Changing a two-helix minibinder one step at a time

The target is a CGGC domain-containing protein from Methanosarcinaceae, and the binder is a minibinder of 88 residues.

Target sequence: MSQETQSPISGQISEKPLKIALVRCHIVAEVCPGIGCFKAFNNKTVAFSNYNDSAELIAAFTCGGCSGRRVHRLCKSVQKFGADVVHLSSCMCKDMDGYSRCPHIDSIKKMIEDLGLFVVEGTHH
Starting binder sequence: SSSDDDDDDDDEELIRIMVEDFKQTVRSMLKYAKKEAEENGENSEEVKEIRAALKNFIKSQLKTFKEYFSPEQYEEAVREVREILRAS

Structure prediction before any mutation:
Amino acid sequence: MSQETQSPISGQISEKPLKIALVRCHIVAEVCPGIGCFKAFNNKTVAFSNYNDSAELIAAFTCGGCSGRRVHRLCKSVQKFGADVVHLSSCMCKDMDGYSRCPHIDSIKKMIEDLGLFVVEGTHH
Amino acid sequence: SSSDDDDDDDDEELIRIMVEDFKQTVRSMLKYAKKEAEENGENSEEVKEIRAALKNFIKSQLKTFKEYFSPEQYEEAVREVREILRAS
Repeated sequence: MSQETQSPISGQISEKPLKIALVRCHIVAEVCPGIGCFKAFNNKTVAFSNYNDSAELIAAFTCGGCSGRRVHRLCKSVQKFGADVVHLSSCMCKDMDGYSRCPHIDSIKKMIEDLGLFVVEGTHH
Repeated sequence: SSSDDDDDDDDEELIRIMVEDFKQTVRSMLKYAKKEAEENGENSEEVKEIRAALKNFIKSQLKTFKEYFSPEQYEEAVREVREILRAS
């Protein structure tokens, strides 16, 4: 039984630059500027540690509000832009100081994966 | 309205959403940089890192907009972020 999906990250060394999209929590974005996520990407740390310098952050947006209803539409657009990987911010994926894990995270992840995009849960934690 | 052009209307709305998210992120990073500069000085390492992250973010997002938006949509986004930077 072969269910393993080939990660686009594993092919980065010998192929074109990977195109990364970032989804952040709409509620958290009201009070958090996202510096940790953007610094982690720029410095290729934590969840971004397997990328080389050619990787591009081609899009960053919020889920649009609870239930994440516009994530599907936005991810279809970034798929058209050629996104290889979608990162879900750490504040969506786990309880953090002052922020609860997004109760819709599993459905959001499935929705993005159903489009055929590879999802990584995490950014700067 | 035409039933065979629904994608174009949807794309235009999504482009506006992406640009508004971009602008709010820039505003939020500028506000945070100003707060840190008031507390720790404009030349502190934290403020320098915030401003570098902001510069890189603007550069990367405008590259995406230039590549995938119409010229008119791209130029409007450039004008809007320039105004945000000027007013800050």

Every structure and every binding outcome below is computed, not measured, so read each one as a prediction.

1. Problem: The incumbent, meaning the best design so far, is here the starting design. This step makes three substitutions: methionine 18 to valine on the binder's first helix, and lysine 63 to aspartate and tyrosine 68 to glutamate on its second. Met18 packs against the target's Phe81, Lys63 forms a salt bridge with the target's Glu56, and Tyr68 packs on Phe81 while hydrogen bonding to Lys19 and to the backbone of Phe81. If all three were made, would predicted binding to the target suffer?

Solution: Yes, it would suffer badly, and the incumbent stays. The model finds no reliable placement for the variant, so there are no new contacts to read. One likely contributor is charge, since Asp63 would bring a negative group towards the negative Glu56. The three changes cannot be separated.

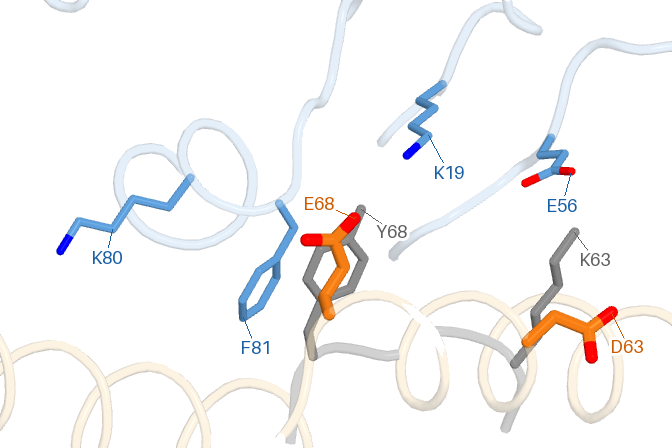
Tyrosine 68 to glutamate and lysine 63 to aspartate, near target residues Lys19, Glu56, Lys80 and Phe81, with old side chains gray, new ones orange and the target blue. Dashes in these pictures mark polar contacts in a single prediction; the text counts only contacts that most of the models share.

2. Problem: Tyrosine 32 to histidine sits on the first helix, where Tyr32 packs on the target's Pro33 and Ile35. Glutamate 46 to glutamine is on the second helix, where Glu46 only grazes the target's Lys39. Could you check whether this pair gives the target a stronger predicted partner than the incumbent?

Solution: No, the partner is predicted to be equivalent, and the incumbent stays. His32 still packs on Pro33 but leaves Ile35, and Gln46 has no lasting contact. Histidine keeps a flat aromatic ring, which probably preserves enough of the packing.

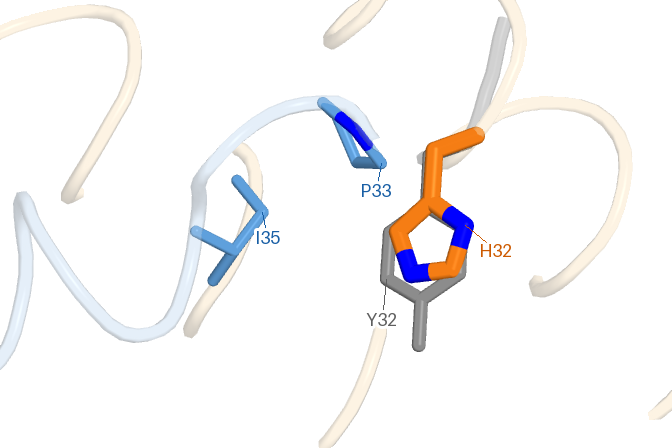
Tyrosine 32 to histidine, beside target residues Pro33 and Ile35.

3. Problem: Alanine 53 to tyrosine is a single substitution on the second helix. Ala53 makes only slight contact with Lys39 and Asn42, on a target helix. Would you be able to tell me whether it damages the interface between binder and target?

Solution: Yes, predicted binding suffers, and the incumbent stays. Tyr53 does pack on Lys39 and Asn42, but the binder's Thr25 loses its packing on the target's Phe38. The large ring probably disturbs its surroundings, costing more than its own contacts return.

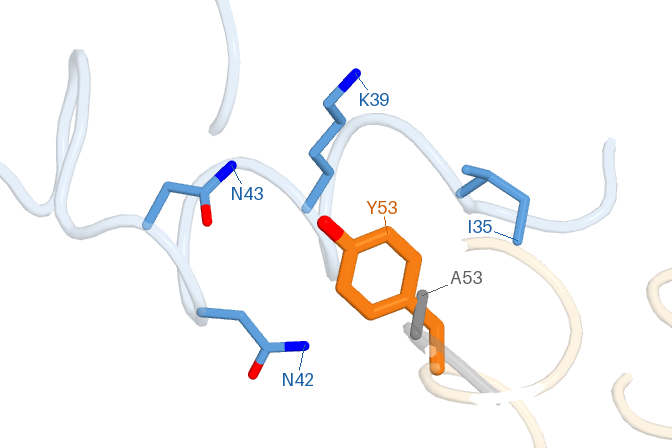
Alanine 53 to tyrosine, with target residues Ile35, Lys39, Asn42 and Asn43.

4. Problem: Three substitutions fall on the first helix: aspartate 11 to serine, leucine 14 to lysine and isoleucine 17 to glutamine. Asp11 forms a salt bridge with the target's Lys80, Leu14 packs on Arg73 and Leu74, and Ile17 packs on Arg70 and Leu74. True or false: together they would cost the binder some of its predicted binding?

Solution: True, and the predicted loss is large, so the incumbent stays. The variant has no trustworthy modelled position. As a set, the changes remove one negative charge facing a lysine and two greasy side chains facing Leu74, which is a plausible reason, though no single change can be blamed.

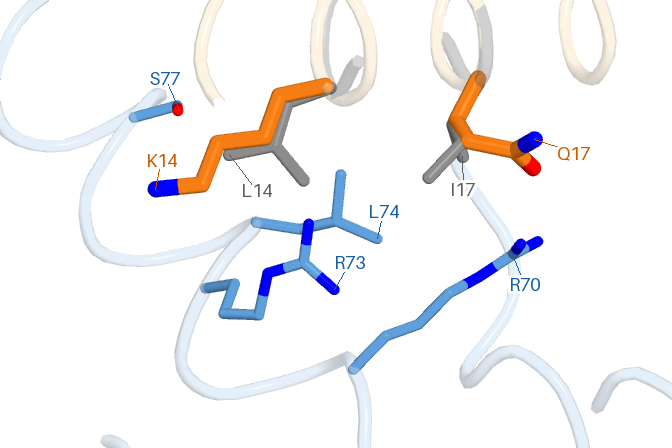
Leucine 14 to lysine and isoleucine 17 to glutamine, laid onto the earlier design's pose, with target residues Arg70, Arg73, Leu74 and Ser77.

5. Problem: Aspartate 11 to glutamate alters the first-helix residue that pairs with the target's Lys80. Glutamine 61 to glutamate alters a second-helix residue whose side chain hydrogen bonds to the backbone of Leu57, in a target loop. True or false: this variant is predicted to bind the target less tightly than the incumbent?

Solution: True, and by a wide margin; the incumbent stays. Again the model settles on no dependable pose. Glu11 keeps the negative charge, so the new charge at position 61, where a neutral side chain sat, may be the larger problem. That remains a guess, because the two were made together.

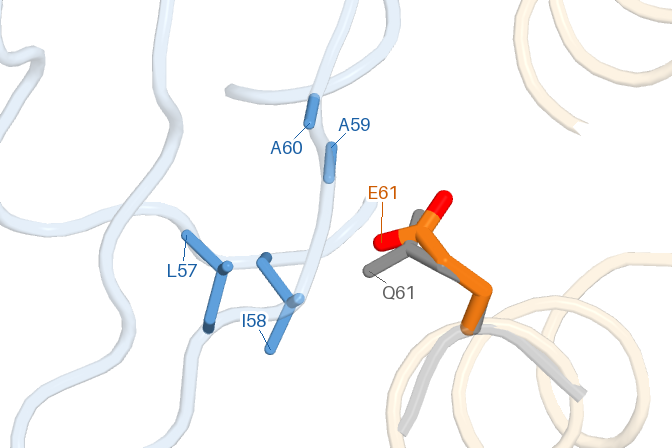
Glutamine 61 to glutamate, laid onto the earlier design's pose, with target residues Leu57, Ile58, Ala59 and Ala60.

6. Problem: Leucine 14 to lysine and serine 28 to tyrosine are both on the first helix. Leu14 packs on the target's Arg73 and Leu74, and Ser28 packs on Pro33, in a target loop. If both were made, would predicted binding suffer?

Solution: Yes, severely, and the incumbent stays. No new contacts can be read with any confidence. Tyrosine is far bulkier than serine and may crowd the spot by Pro33, but the step does not show which substitution does the harm.

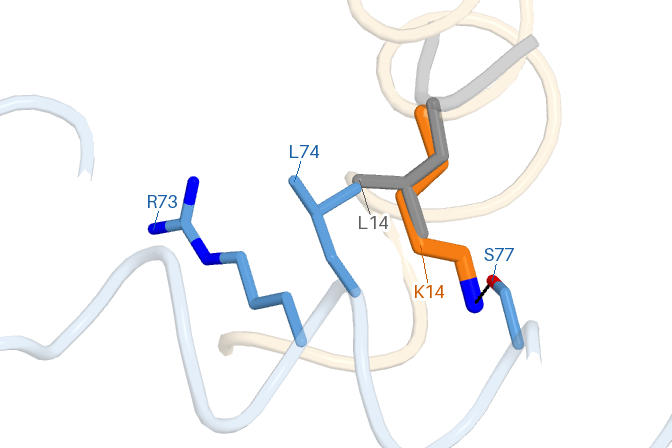
Leucine 14 to lysine, near target residues Arg73, Leu74 and Ser77.

7. Problem: Three second-helix substitutions come together: alanine 53 to glycine, lysine 63 to arginine and tyrosine 68 to tryptophan. Ala53 lightly touches the target's Lys39 and Asn42, Lys63 forms a salt bridge with Glu56, and Tyr68 packs on Phe81 and hydrogen bonds to Lys19 and to the backbone of Phe81. Could you check whether they give the target a stronger predicted partner than the incumbent?

Solution: No, a much weaker one is predicted, and the incumbent stays. The modelled pose is too uncertain to interpret. Arginine keeps the positive charge at 63, so charge alone does not explain the result. Glycine tends to loosen helices, which may contribute.

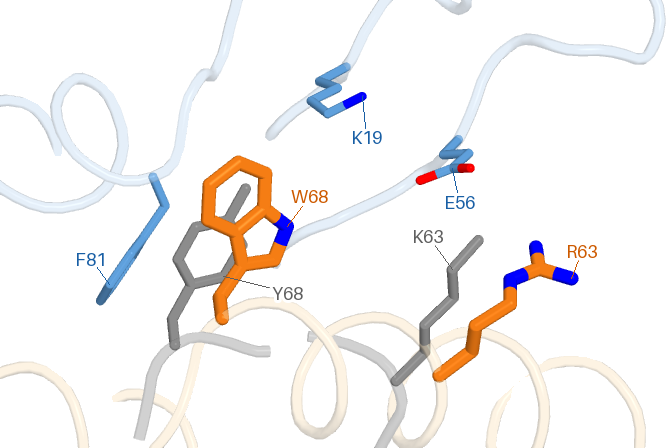
Tyrosine 68 to tryptophan and lysine 63 to arginine, with target residues Lys19, Glu56 and Phe81.

8. Problem: Leucine 14 to lysine is on the first helix; glutamate 49 to aspartate and asparagine 56 to valine are on the second. Leu14 packs on the target's Arg73 and Leu74, Glu49 packs on and forms a salt bridge with Lys39, and Asn56 just reaches Asn42. Would you be able to tell me whether this trio damages the interface?

Solution: No, predicted binding holds about level, and the incumbent stays. Lys14 has only weak contact with Arg73, Leu74 and Ser77, Asp49 keeps both the packing and the salt bridge, and Val56 packs on Asn42. The preserved negative charge opposite Lys39 probably helps. Lys14 is evidently tolerable in this company.

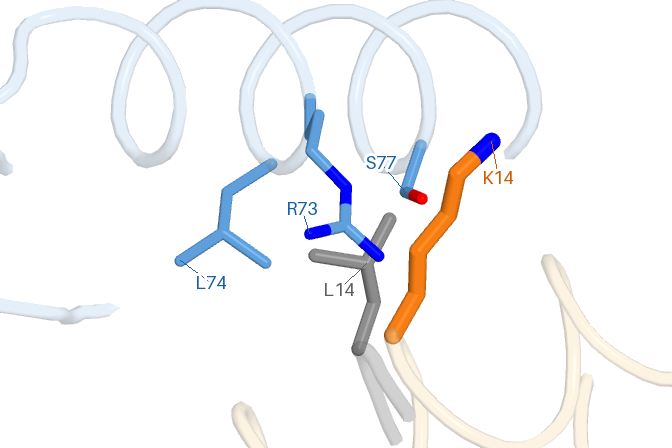
Leucine 14 to lysine, with target residues Arg73, Leu74 and Ser77.

9. Problem: Tyrosine 68 to asparagine is made alone, near the end of the second helix. Tyr68 packs on the target's Phe81 and hydrogen bonds to Lys19 and to the backbone of Phe81. True or false: it would cost the binder some of its predicted binding?

Solution: False; predicted binding plainly improves, and Asn68 is carried forward in the new incumbent. Asn68 still packs on Phe81 but loses both hydrogen bonds. Elsewhere, the side chain of the binder's Ser60 gains a hydrogen bond to the backbone of Leu57, while Asp10 loses its salt bridge with Arg73. These contacts do not clearly explain the gain.

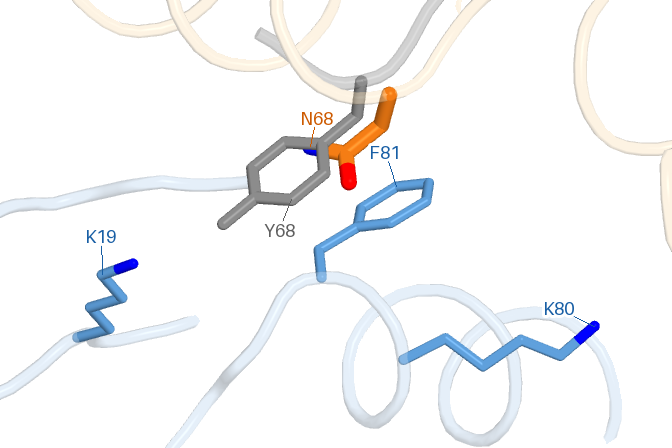
Tyrosine 68 to asparagine, with target residues Lys19, Lys80 and Phe81.

10. Problem: Methionine 18 to alanine and serine 28 to glutamate are on the first helix, and asparagine 68 to leucine is on the second. In the incumbent, Met18 packs on the target's Leu74 and Phe81, Ser28 on Pro33, and Asn68 on Phe81. True or false: this variant is predicted to bind less tightly than the incumbent?

Solution: True, and much less tightly; the incumbent stays. The model offers no pose worth reading. Alanine has far less greasy surface than methionine to offer Leu74 and Phe81, a likely part of the loss, but the other two changes may matter as much.

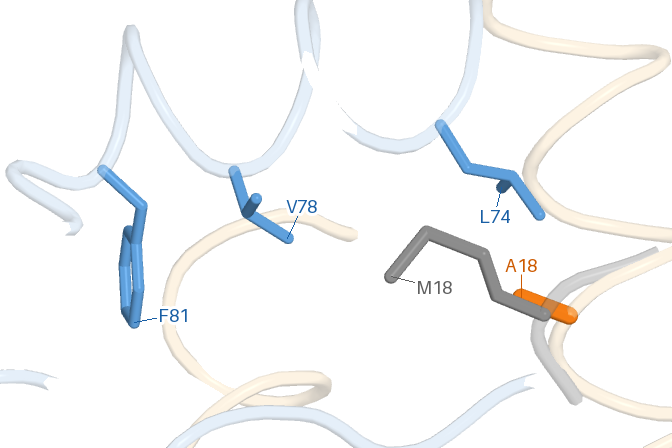
Methionine 18 to alanine, with target residues Leu74, Val78 and Phe81.

11. Problem: Aspartate 4 to glutamate and glutamate 13 to arginine are on the first helix, and alanine 53 to isoleucine is on the second. Asp4 has no lasting contact, Glu13 forms a salt bridge with the target's Arg73, and Ala53 slightly touches Phe38 and Asn42. If all three were made, would predicted binding suffer?

Solution: No, it would plainly improve, and all three are carried forward. Glu4 still touches nothing steadily, and Arg13 sits near the like-charged Arg70. Ile53 packs on Ile35 and Lys39, while the neighbouring Ile50 loses its packing on Ile35. The added greasy surface at 53 is the likeliest help, though it was not tested alone.

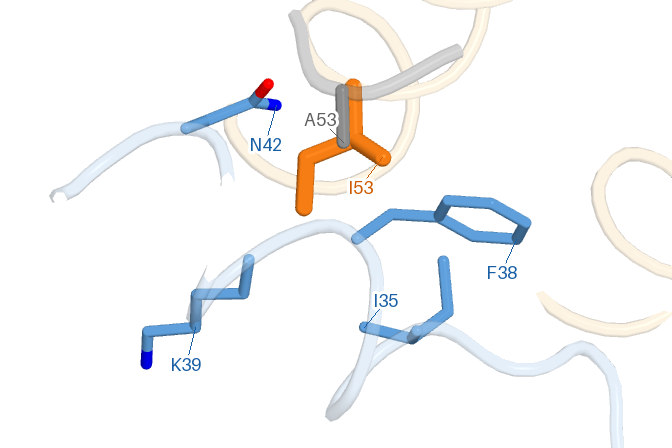
Alanine 53 to isoleucine, with target residues Ile35, Phe38, Lys39 and Asn42.

12. Problem: Leucine 14 to methionine and methionine 18 to leucine are both on the first helix. Leu14 packs on the target's Arg73 and Leu74, and Met18 on Leu74 and Phe81. Could you check whether the pair gives the target a stronger predicted partner than the incumbent?

Solution: Yes, a plainly stronger partner is predicted, and both are carried forward. Met14 keeps the contacts of Leu14, while Leu18 keeps those of Met18 and adds Phe61, on a target strand. That extra greasy contact is a reasonable explanation, although the two were not tried separately.

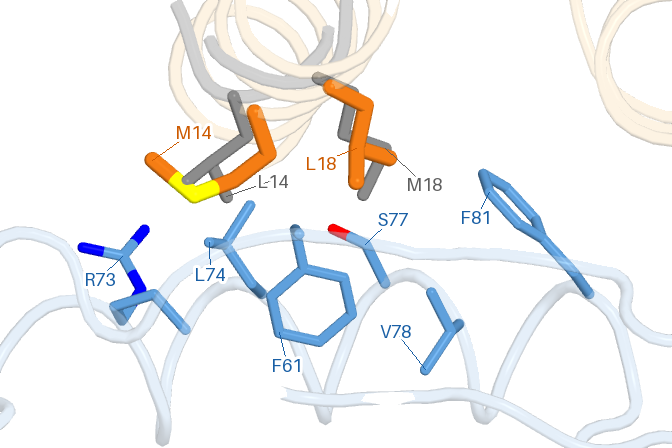
Methionine 18 to leucine and leucine 14 to methionine, with target residues Phe61, Arg73, Leu74, Ser77, Val78 and Phe81.

13. Problem: Aspartate 10 to glutamate and methionine 14 to phenylalanine are on the first helix, and asparagine 68 to tyrosine is on the second. Asp10 packs on and forms a salt bridge with the target's Arg73, Met14 packs on Arg73 and Leu74, and Asn68 packs on Phe81. Would you be able to tell me whether these damage the interface?

Solution: Yes, predicted binding suffers, and the incumbent stays. Glu10 hardly meets Arg73, and Phe14 packs only on Leu74. Tyr68 packs on Phe81 and regains a hydrogen bond to its backbone, but the binder's Phe69 no longer packs there. The weakened hold on Arg73 is a likely cause, with the blame still shared.

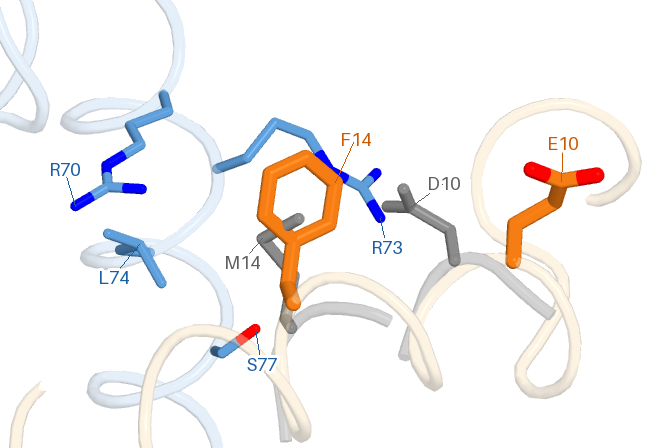
Methionine 14 to phenylalanine and aspartate 10 to glutamate, with target residues Arg70, Arg73, Leu74 and Ser77.

14. Problem: Glutamine 61 to methionine is a single second-helix substitution. Gln61 packs on the target's Ala59, and its side chain hydrogen bonds to the backbone of Leu57. True or false: it would cost the binder some of its predicted binding?

Solution: False; predicted binding is retained at about the same level, and the incumbent stays. Met61 gives up the hydrogen bond but packs on Leu57, Ile58 and Ala59. Greasy contact probably makes up for the lost polar one.

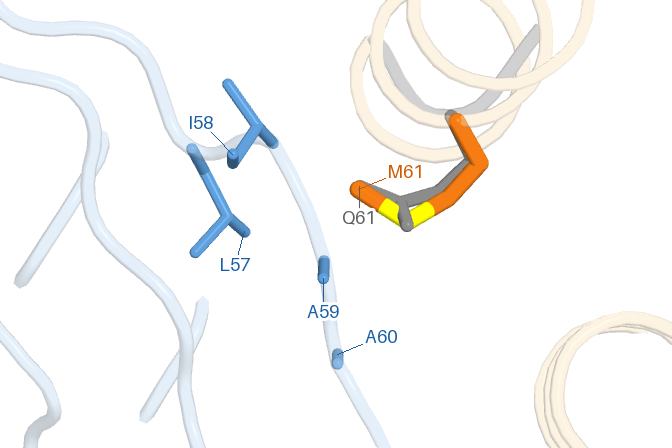
Glutamine 61 to methionine, with target residues Leu57, Ile58, Ala59 and Ala60.

15. Problem: Alanine 52 to arginine is another single substitution on the second helix, at a position with no lasting contact with the target. True or false: this variant is predicted to bind less tightly than the incumbent?

Solution: False; predicted binding is roughly equal, and the incumbent stays. Arg52 makes no steady contact either, although the side chain of Ser60 gains a hydrogen bond to the backbone of Leu57. A side chain that stays clear of the target would be expected to change little.

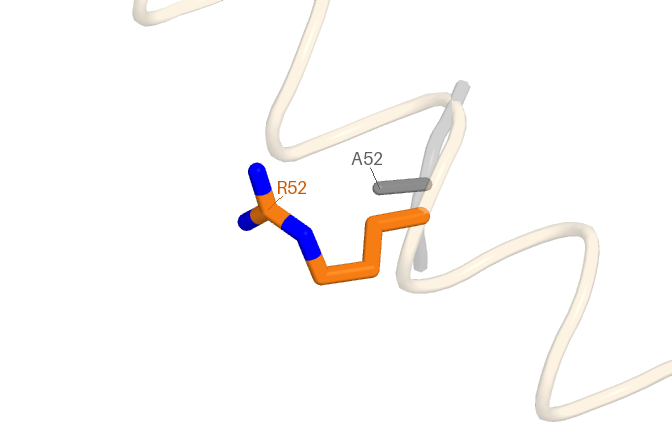
Alanine 52 to arginine, with no target residue close enough to be drawn.

16. Problem: Isoleucine 17 to methionine and tyrosine 32 to phenylalanine are on the first helix, and glutamine 61 to asparagine is on the second. Ile17 packs on the target's Arg70 and Leu74, Tyr32 on Pro33 and Ile35, and Gln61 packs on Ala59 and hydrogen bonds to the backbone of Leu57. If all three were made, would predicted binding suffer?

Solution: Yes, it would suffer, and the incumbent stays. Met17 keeps Leu74 but loses Arg70, Phe32 keeps both its contacts, and Asn61 only skims Ala59 and Ala60. Asp21 gains a hydrogen bond to Thr62, evidently not enough to compensate. Asparagine is shorter than glutamine, so lost reach at 61 is a likely factor, alongside the change at 17.

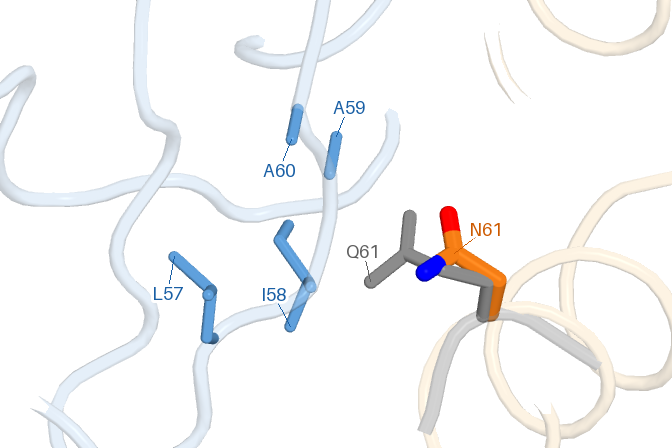
Glutamine 61 to asparagine, with target residues Leu57, Ile58, Ala59 and Ala60.

The best design overall is the incumbent from step 12. It carries Glu4, Arg13, Met14, Leu18, Ile53 and Asn68, and is predicted to bind far better than the starting design.

Final binder sequence: SSSEDDDDDDDERMIRILVEDFKQTVRSMLKYAKKEAEENGENSEEVKEIRAILKNFIKSQLKTFKENFSPEQYEEAVREVREILRAS

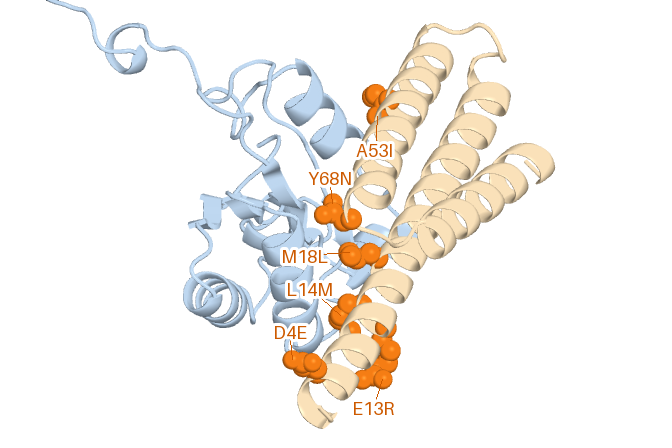
The whole final complex, with the target pale blue, the binder pale orange and the side chains that differ from the start shown as orange spheres.

What this target wants from a binder

On the first helix, the predictions favor greasy side chains at 14, 17 and 18, facing Leu74 and its neighbours. Leucine is the best choice seen at 18; valine and alanine appear there only in failing sets. Position 14 is more forgiving, since lysine is tolerated in one combination. Negative charge suits positions 10 and 11, opposite Arg73 and Lys80, and aspartate is the safer choice at both. It seems dispensable at 13, where arginine arrives in an improving set. Position 28 probably wants to stay small beside Pro33, and 32 appears to want an aromatic ring.

On the second helix, a negative residue at 49 suits Lys39. Position 53 seems to favor a mid-sized greasy side chain: isoleucine arrives with a gain, while tyrosine alone is predicted to hurt. At 61, glutamine and methionine look equivalent, while glutamate and asparagine appear only in losing sets. Lysine is the safe choice at 63, facing Glu56, because both replacements fall in failing sets. At 68, asparagine is the clearest preference, having beaten tyrosine on its own.

The predictions advise against bulk at 53, and they urge caution about changing several contact residues at once. Position 52 lies outside the interface and offers little to gain.